User: How does this starting nanobody sit on its target, a DUF7480 domain-containing protein from Pantoea?

Target: MISTLLLSGCPGTRDRIPSTEKADVILQKNEVCVRVQPHDDEKLEAISIYPLSQSEGRTTRFFSPMVSVNATTCLPNNGFDYEDNIAYHYSVKLTSAKKQSAQQWPFSREFEVEFRVKKSDGKMQIETLVPQR

Starting design: EVQLLESGGGEVQPGGSLRLSCAASGFTFSSYYMHWYRQAPGKQREWVSTIDDGGRTEYAESVKGRFTISRDNAKNTLYLQMSSLRAEDTAVYYCARSVGLLTEPEVWGQGTLVTVKP

Modelled complex:
Amino acid sequence: MISTLLLSGCPGTRDRIPSTEKADVILQKNEVCVRVQPHDDEKLEAISIYPLSQSEGRTTRFFSPMVSVNATTCLPNNGFDYEDNIAYHYSVKLTSAKKQSAQQWPFSREFEVEFRVKKSDGKMQIETLVPQR
Amino acid sequence: EVQLLESGGGEVQPGGSLRLSCAASGFTFSSYYMHWYRQAPGKQREWVSTIDDGGRTEYAESVKGRFTISRDNAKNTLYLQMSSLRAEDTAVYYCARSVGLLTEPEVWGQGTLVTVKP
């Protein structure tokens, strides 16, 4: 038995194995378009969007049943209203029903992207940000 | 040892109510996101509801307005109050713990069976 006392009480000293992948964000027809590449039978289970300045403004959607997605079409966001000069965190969860049924861990993957939205003269622009640790 | 143990399942007629409980032990319950999932026979496991460490709740559209998730941090217990039950709610219900809202749950209970029969 290895003691974990040194690891359990100290935020930021715990070893972390990253499981989060980067989502793609582009402009499509003057709107934010986020895309992810599913593997095998993965489907969209959830999306979460929040402004970096105030995570209380989080908007989250879970899809039941889960929704088919692909890397060439925008994820559904039901017209989320991005504000000018605000930076956002956008998270996506894909889940494999086959792996989940087989108890084959891990059966889900999380993607994220952070970006700032700027609006000028009816035109939207996106600046992709480097995620903070 | 970290454990989640569901209880409160059983048989009920359509339109009836049940309250599920999930007893948590071995960790600081109040610091985690807690979830209910369910799995009907022959179907994939699906998310039902989540309550975060601050008490904010989320629900699947199919159960919104009929189910209520809650937690009692003093008793280390998660609840799901189910009402207006329908045949399609028949499933094994699982309690789950995660460190984040969209993070794959790392601890699961063994499940409790809910059967809605005419």

Model: Binder CDR3 lays Leu102 across the target's strands and sets Glu104 against the target's Trp105 to Ser108 stretch. In CDR2, Asp52 forms a salt bridge with target Arg58, while framework Trp47 rests on target Phe62. Numbering is sequential along each chain, with no antibody scheme. All structures and effects on binding here are computed predictions, not measurements.

User: Binder Pro105 only grazes target Lys93. Does P105D weaken or strengthen binding?

Model: It weakens predicted binding, so the start remains the current lead. No reliable pose emerges. Proline's rigid ring may help shape CDR3.

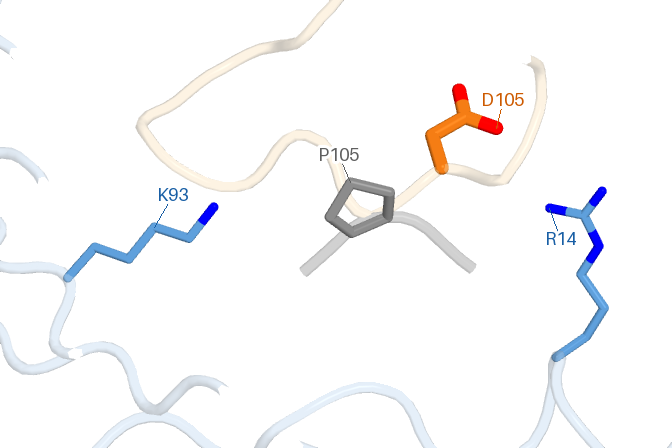
P105D near target Arg14 and Lys93, with the old side chain gray, the new one orange and target residues blue. In every panel, a dashed line is a polar contact in that particular model; the text follows the consensus of the predictions, so the two can differ.

User: Binder Glu104 hydrogen-bonds to target Trp105 and Ser108, and to the backbone of Phe107 and Ser108. Is E104D a stronger binder than the current lead?

Model: No, it is predicted to be equivalent, and Glu104 stays. Aspartate keeps the bonds to the backbone and Ser108, loses the one to Trp105 and gains a salt bridge with target Lys93. The shorter acid's gains and losses may cancel.

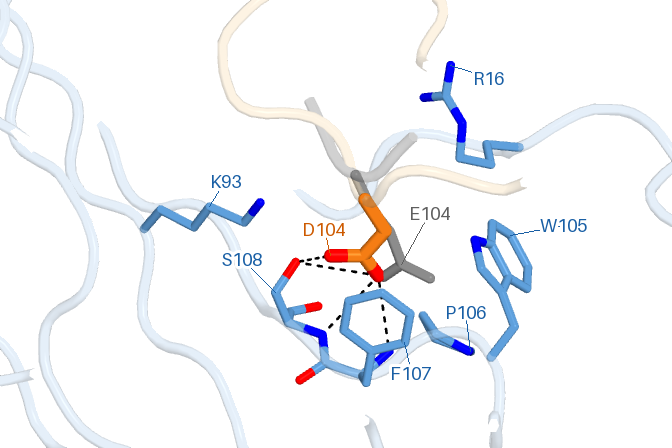
E104D with target Lys93, Trp105, Phe107 and Ser108.

User: Would ordering E104Y, replacing that same hydrogen-bonding glutamate, give me a better binder?

Model: No, a far worse one is predicted, with no dependable placement. A bulky, neutral ring probably cannot accept the target's backbone hydrogen bonds as a carboxylate does.

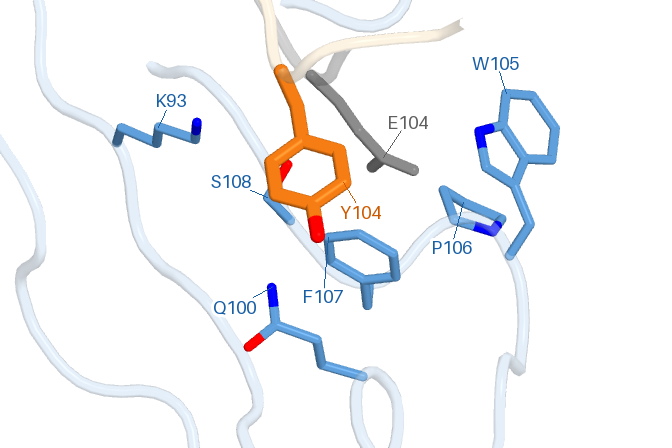
E104Y laid onto the earlier pose, beside target Trp105, Pro106, Phe107 and Ser108.

User: Binder Gly100 has no lasting contact with the target. Would G100R bind any differently?

Model: Yes, more strongly in the model, and it becomes the current lead. Arg100 forms a salt bridge with target Glu110, and binder Thr103 gains a hydrogen bond to the same residue, though framework Glu46 loses its bond to target Ser64. The long, positive side chain likely helps by reaching an acid that glycine cannot.

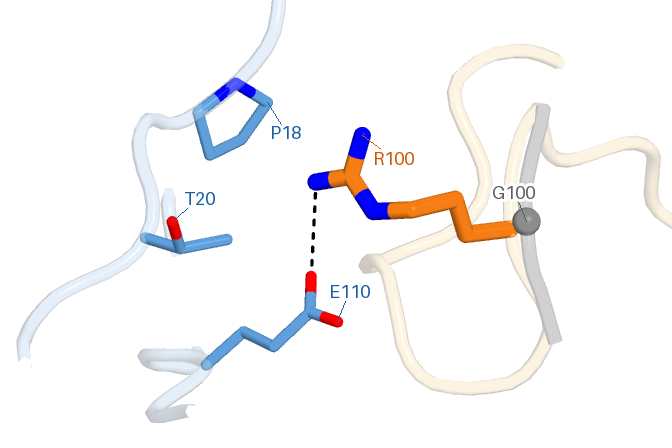
G100R with target Pro18, Thr20 and Glu110, the old binder laid onto the new pose.

User: With binder Thr103 now bonded to target Glu110, does T103N weaken or strengthen binding?

Model: It sharply weakens predicted binding. Asn103 still bonds to Glu110, and binder Arg100 adds a hydrogen bond to target Thr20, so the contacts do not explain the drop.

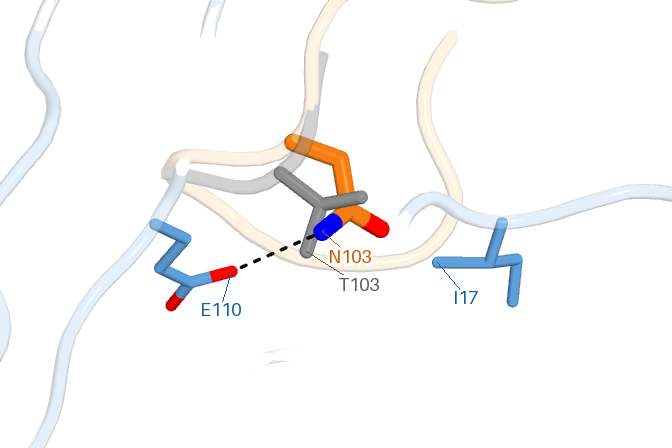
T103N beside target Ile17 and Glu110.

User: Binder Leu102 nestles among target Ala46, Ile47, Ser48, Phe62, Ser91, Val92, Lys93 and Glu110. Is L102Y stronger than the current lead?

Model: No, it is computed to be far weaker, and its position is uncertain. This patch of strands may lack room for tyrosine's ring and hydroxyl.

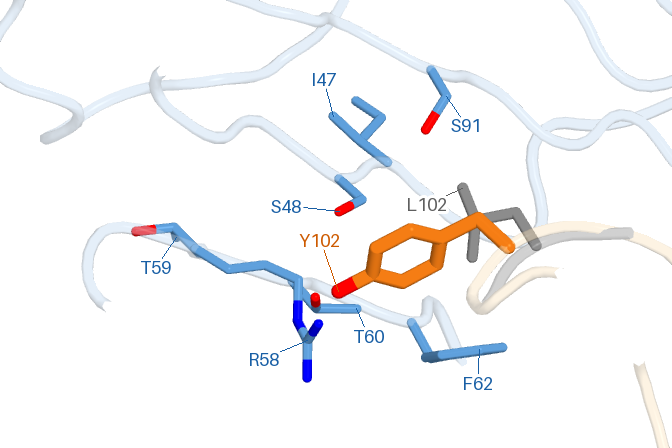
L102Y laid onto the earlier pose, near target Ile47, Ser48, Thr60, Phe62 and Ser91.

User: Would ordering L102K, at that same patch, give me a better binder?

Model: No, the prediction is a much worse binder with no settled pose. Lysine probably pays a price for burying its charge, especially near target Lys93.

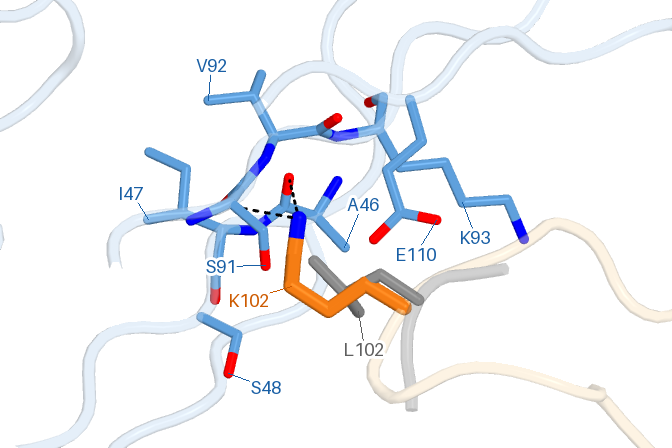
L102K among target Ala46, Ser48, Ser91, Lys93 and Glu110.

User: Would L102F, another hydrophobic side chain for those strands, bind any differently?

Model: Yes, far more weakly in the model. Phe102 touches all of leucine's neighbors plus target Thr60, but the nanobody shifts. Despite some new contacts, binder Tyr37 and Arg56 lose hydrogen bonds to target Lys93 and the Arg58 backbone, respectively, and binder Gln44 leaves target Ala97. Fitting the ring seems to disturb the wider interface.

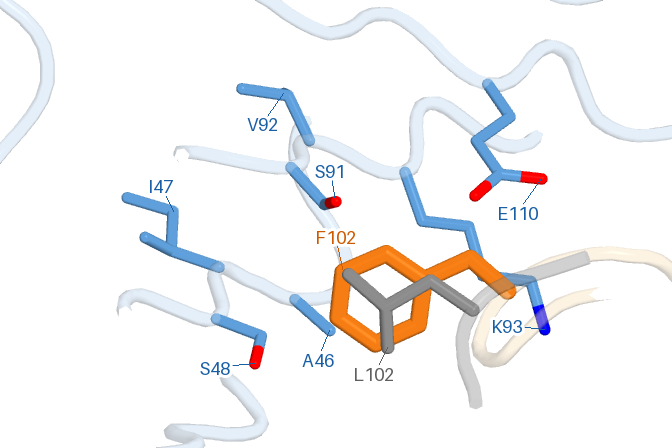
L102F with target Ala46, Ile47, Ser48, Val92 and Lys93.

User: Binder Arg100 pairs with target Glu110. Does R100T weaken or strengthen binding?

Model: It weakens modelled binding, so Arg100 stays. Threonine only brushes Glu110, and binder Thr103 loses its bond there too. A short, neutral residue apparently cannot replace the charge pair.

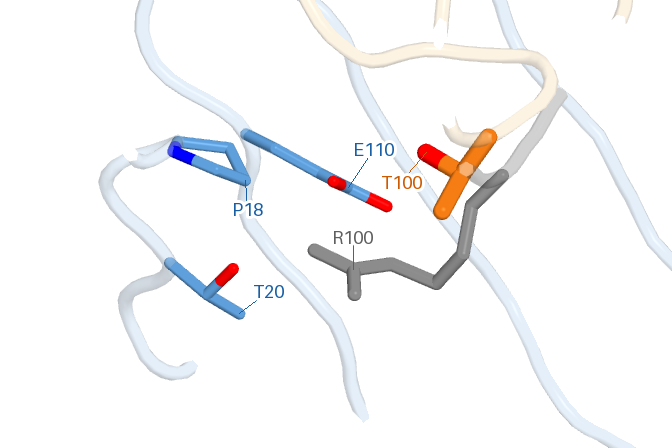
R100T near target Pro18, Thr20 and Glu110.

User: The next step, T103S, alters the threonine bonded to target Glu110. Is this variant stronger than the current lead?

Model: Yes, it is predicted to be stronger, and is carried forward with G100R. Ser103 gives up that bond and lies against target Pro18. Binder Arg100 gains a hydrogen bond to the Pro18 backbone, and binder Glu58 meets target Thr60. Given asparagine's result, small size may matter more here than bonding to Glu110.

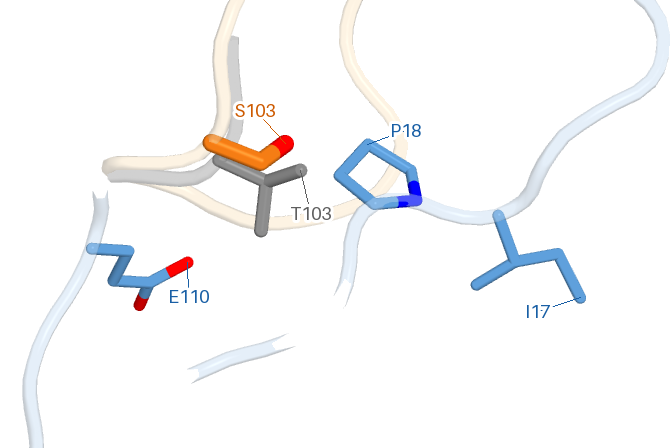
T103S beside target Ile17, Pro18 and Glu110.

User: Binder Leu102 keeps the same neighbors with Ser103 in place. Would ordering L102F now give me a better binder?

Model: No, a far worse one is again expected, this time without a trustworthy pose. Shrinking the adjacent residue does not seem to make room for a ring.

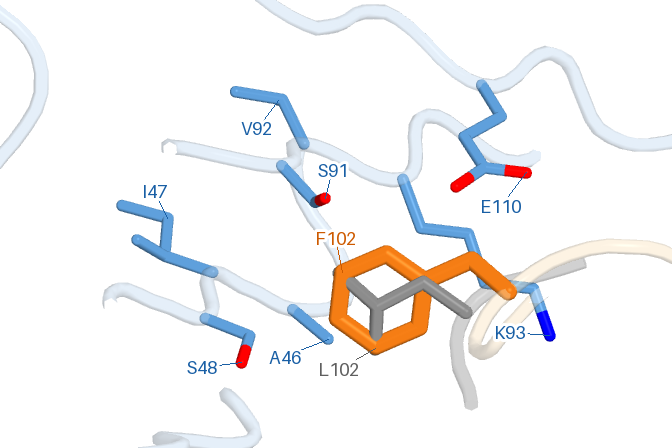
L102F among target Ala46, Ser48, Ser91, Val92 and Glu110.

User: Would L102W, replacing that leucine on the strands, bind any differently?

Model: Yes, much more weakly by prediction, with no clear binding position. Tryptophan is larger still, which fits the idea of a site matched to leucine's compact, branched shape.

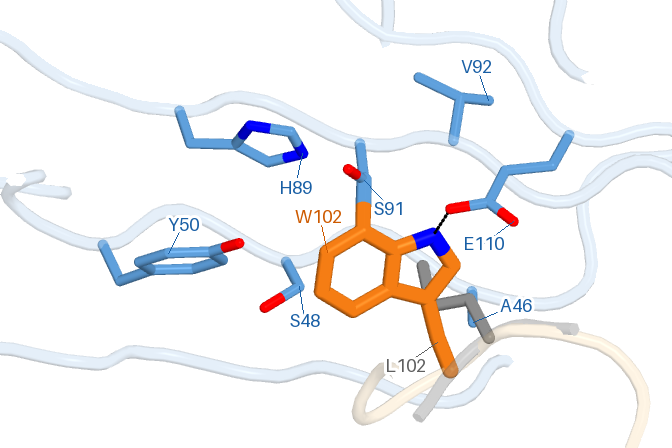
L102W with target Ser48, Tyr50, His89, Ser91 and Glu110.

User: Binder Arg100 now holds both target Glu110 and the Pro18 backbone. Does reverting it with R100G weaken or strengthen binding?

Model: It weakens computed binding. Glycine keeps neither contact, suggesting that arginine still contributes alongside Ser103.

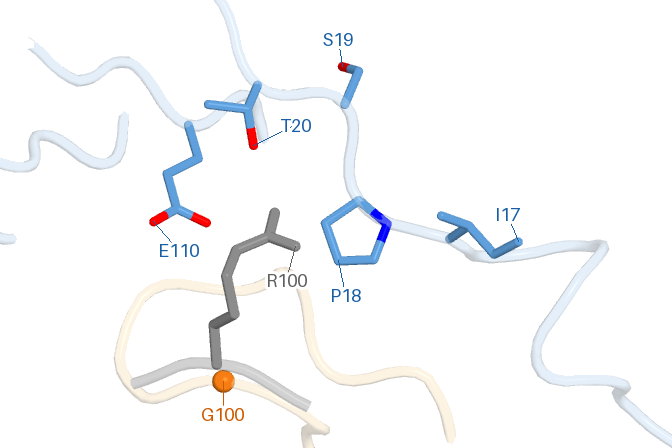
R100G near target Pro18, Ser19, Thr20 and Glu110.

User: Binder Glu106 makes only glancing contact with target Arg14. Is E106Y stronger than the current lead?

Model: Yes, stronger in the prediction, so this change is kept. Tyr106 hydrogen-bonds to target Arg16 and rests against Arg16, Pro18 and Trp105. Binder Thr50 and Glu58 also reach target Phe62, and the binder's Arg45 backbone bonds to target Ser101, although binder Glu104 loses its bond to the target's Ser108 side chain. The ring probably helps by bridging two target loops with a broad surface that glutamate lacks.

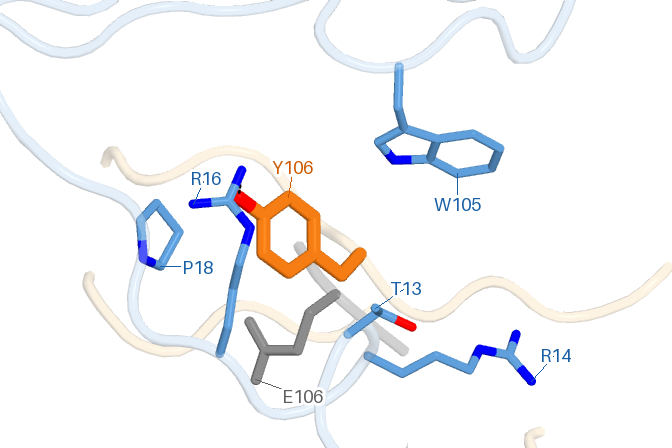
E106Y with target Arg14, Arg16, Pro18 and Trp105.

User: Binder Glu104 still bonds to the backbone of target Phe107 and Ser108. Would ordering E104H give me a better binder?

Model: No, a much worse one is predicted, and it cannot be placed reliably. Like tyrosine, histidine lacks the carboxylate that this backbone appears to favor.

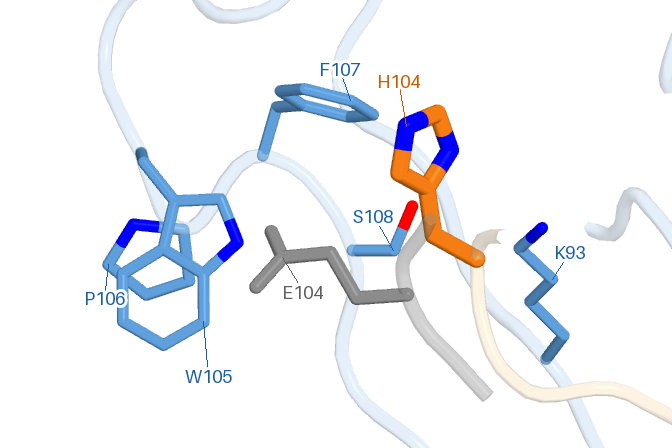
E104H beside target Lys93, Trp105, Phe107 and Ser108.

User: Which design ranks highest overall?

Model: G100R+T103S+E106Y, which has a confidently modelled interface and is predicted to bind far better than the start.

Final design: EVQLLESGGGEVQPGGSLRLSCAASGFTFSSYYMHWYRQAPGKQREWVSTIDDGGRTEYAESVKGRFTISRDNAKNTLYLQMSSLRAEDTAVYYCARSVRLLSEPYVWGQGTLVTVKP

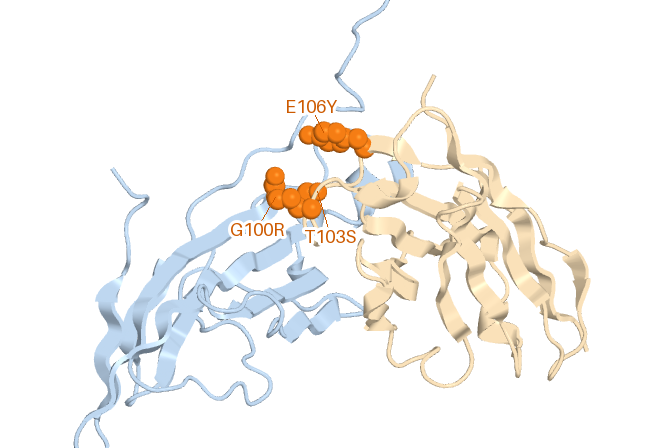
The whole final complex, with the target pale blue, the binder pale orange and side chains that differ from the start as orange spheres.

User: What does this target want from a binder?

Model: The predictions favor a CDR3 anchored by leucine at 102, fitted to the target's strands, and an acid at 104, glutamate or aspartate, facing the backbone of target Phe107 and Ser108. Around these they favor arginine at 100 for target Glu110, a small serine at 103 beside target Pro18, proline at 105, and tyrosine at 106 against target Arg16, Pro18 and Trp105. Binder Trp47 and Asp52 keep their contacts with target Phe62 and Arg58, though no step tests them.

On the binder, the predictions argue against aromatic residues or lysine at 102, rings at 104, asparagine at 103, aspartate at 105, and glycine or threonine at 100.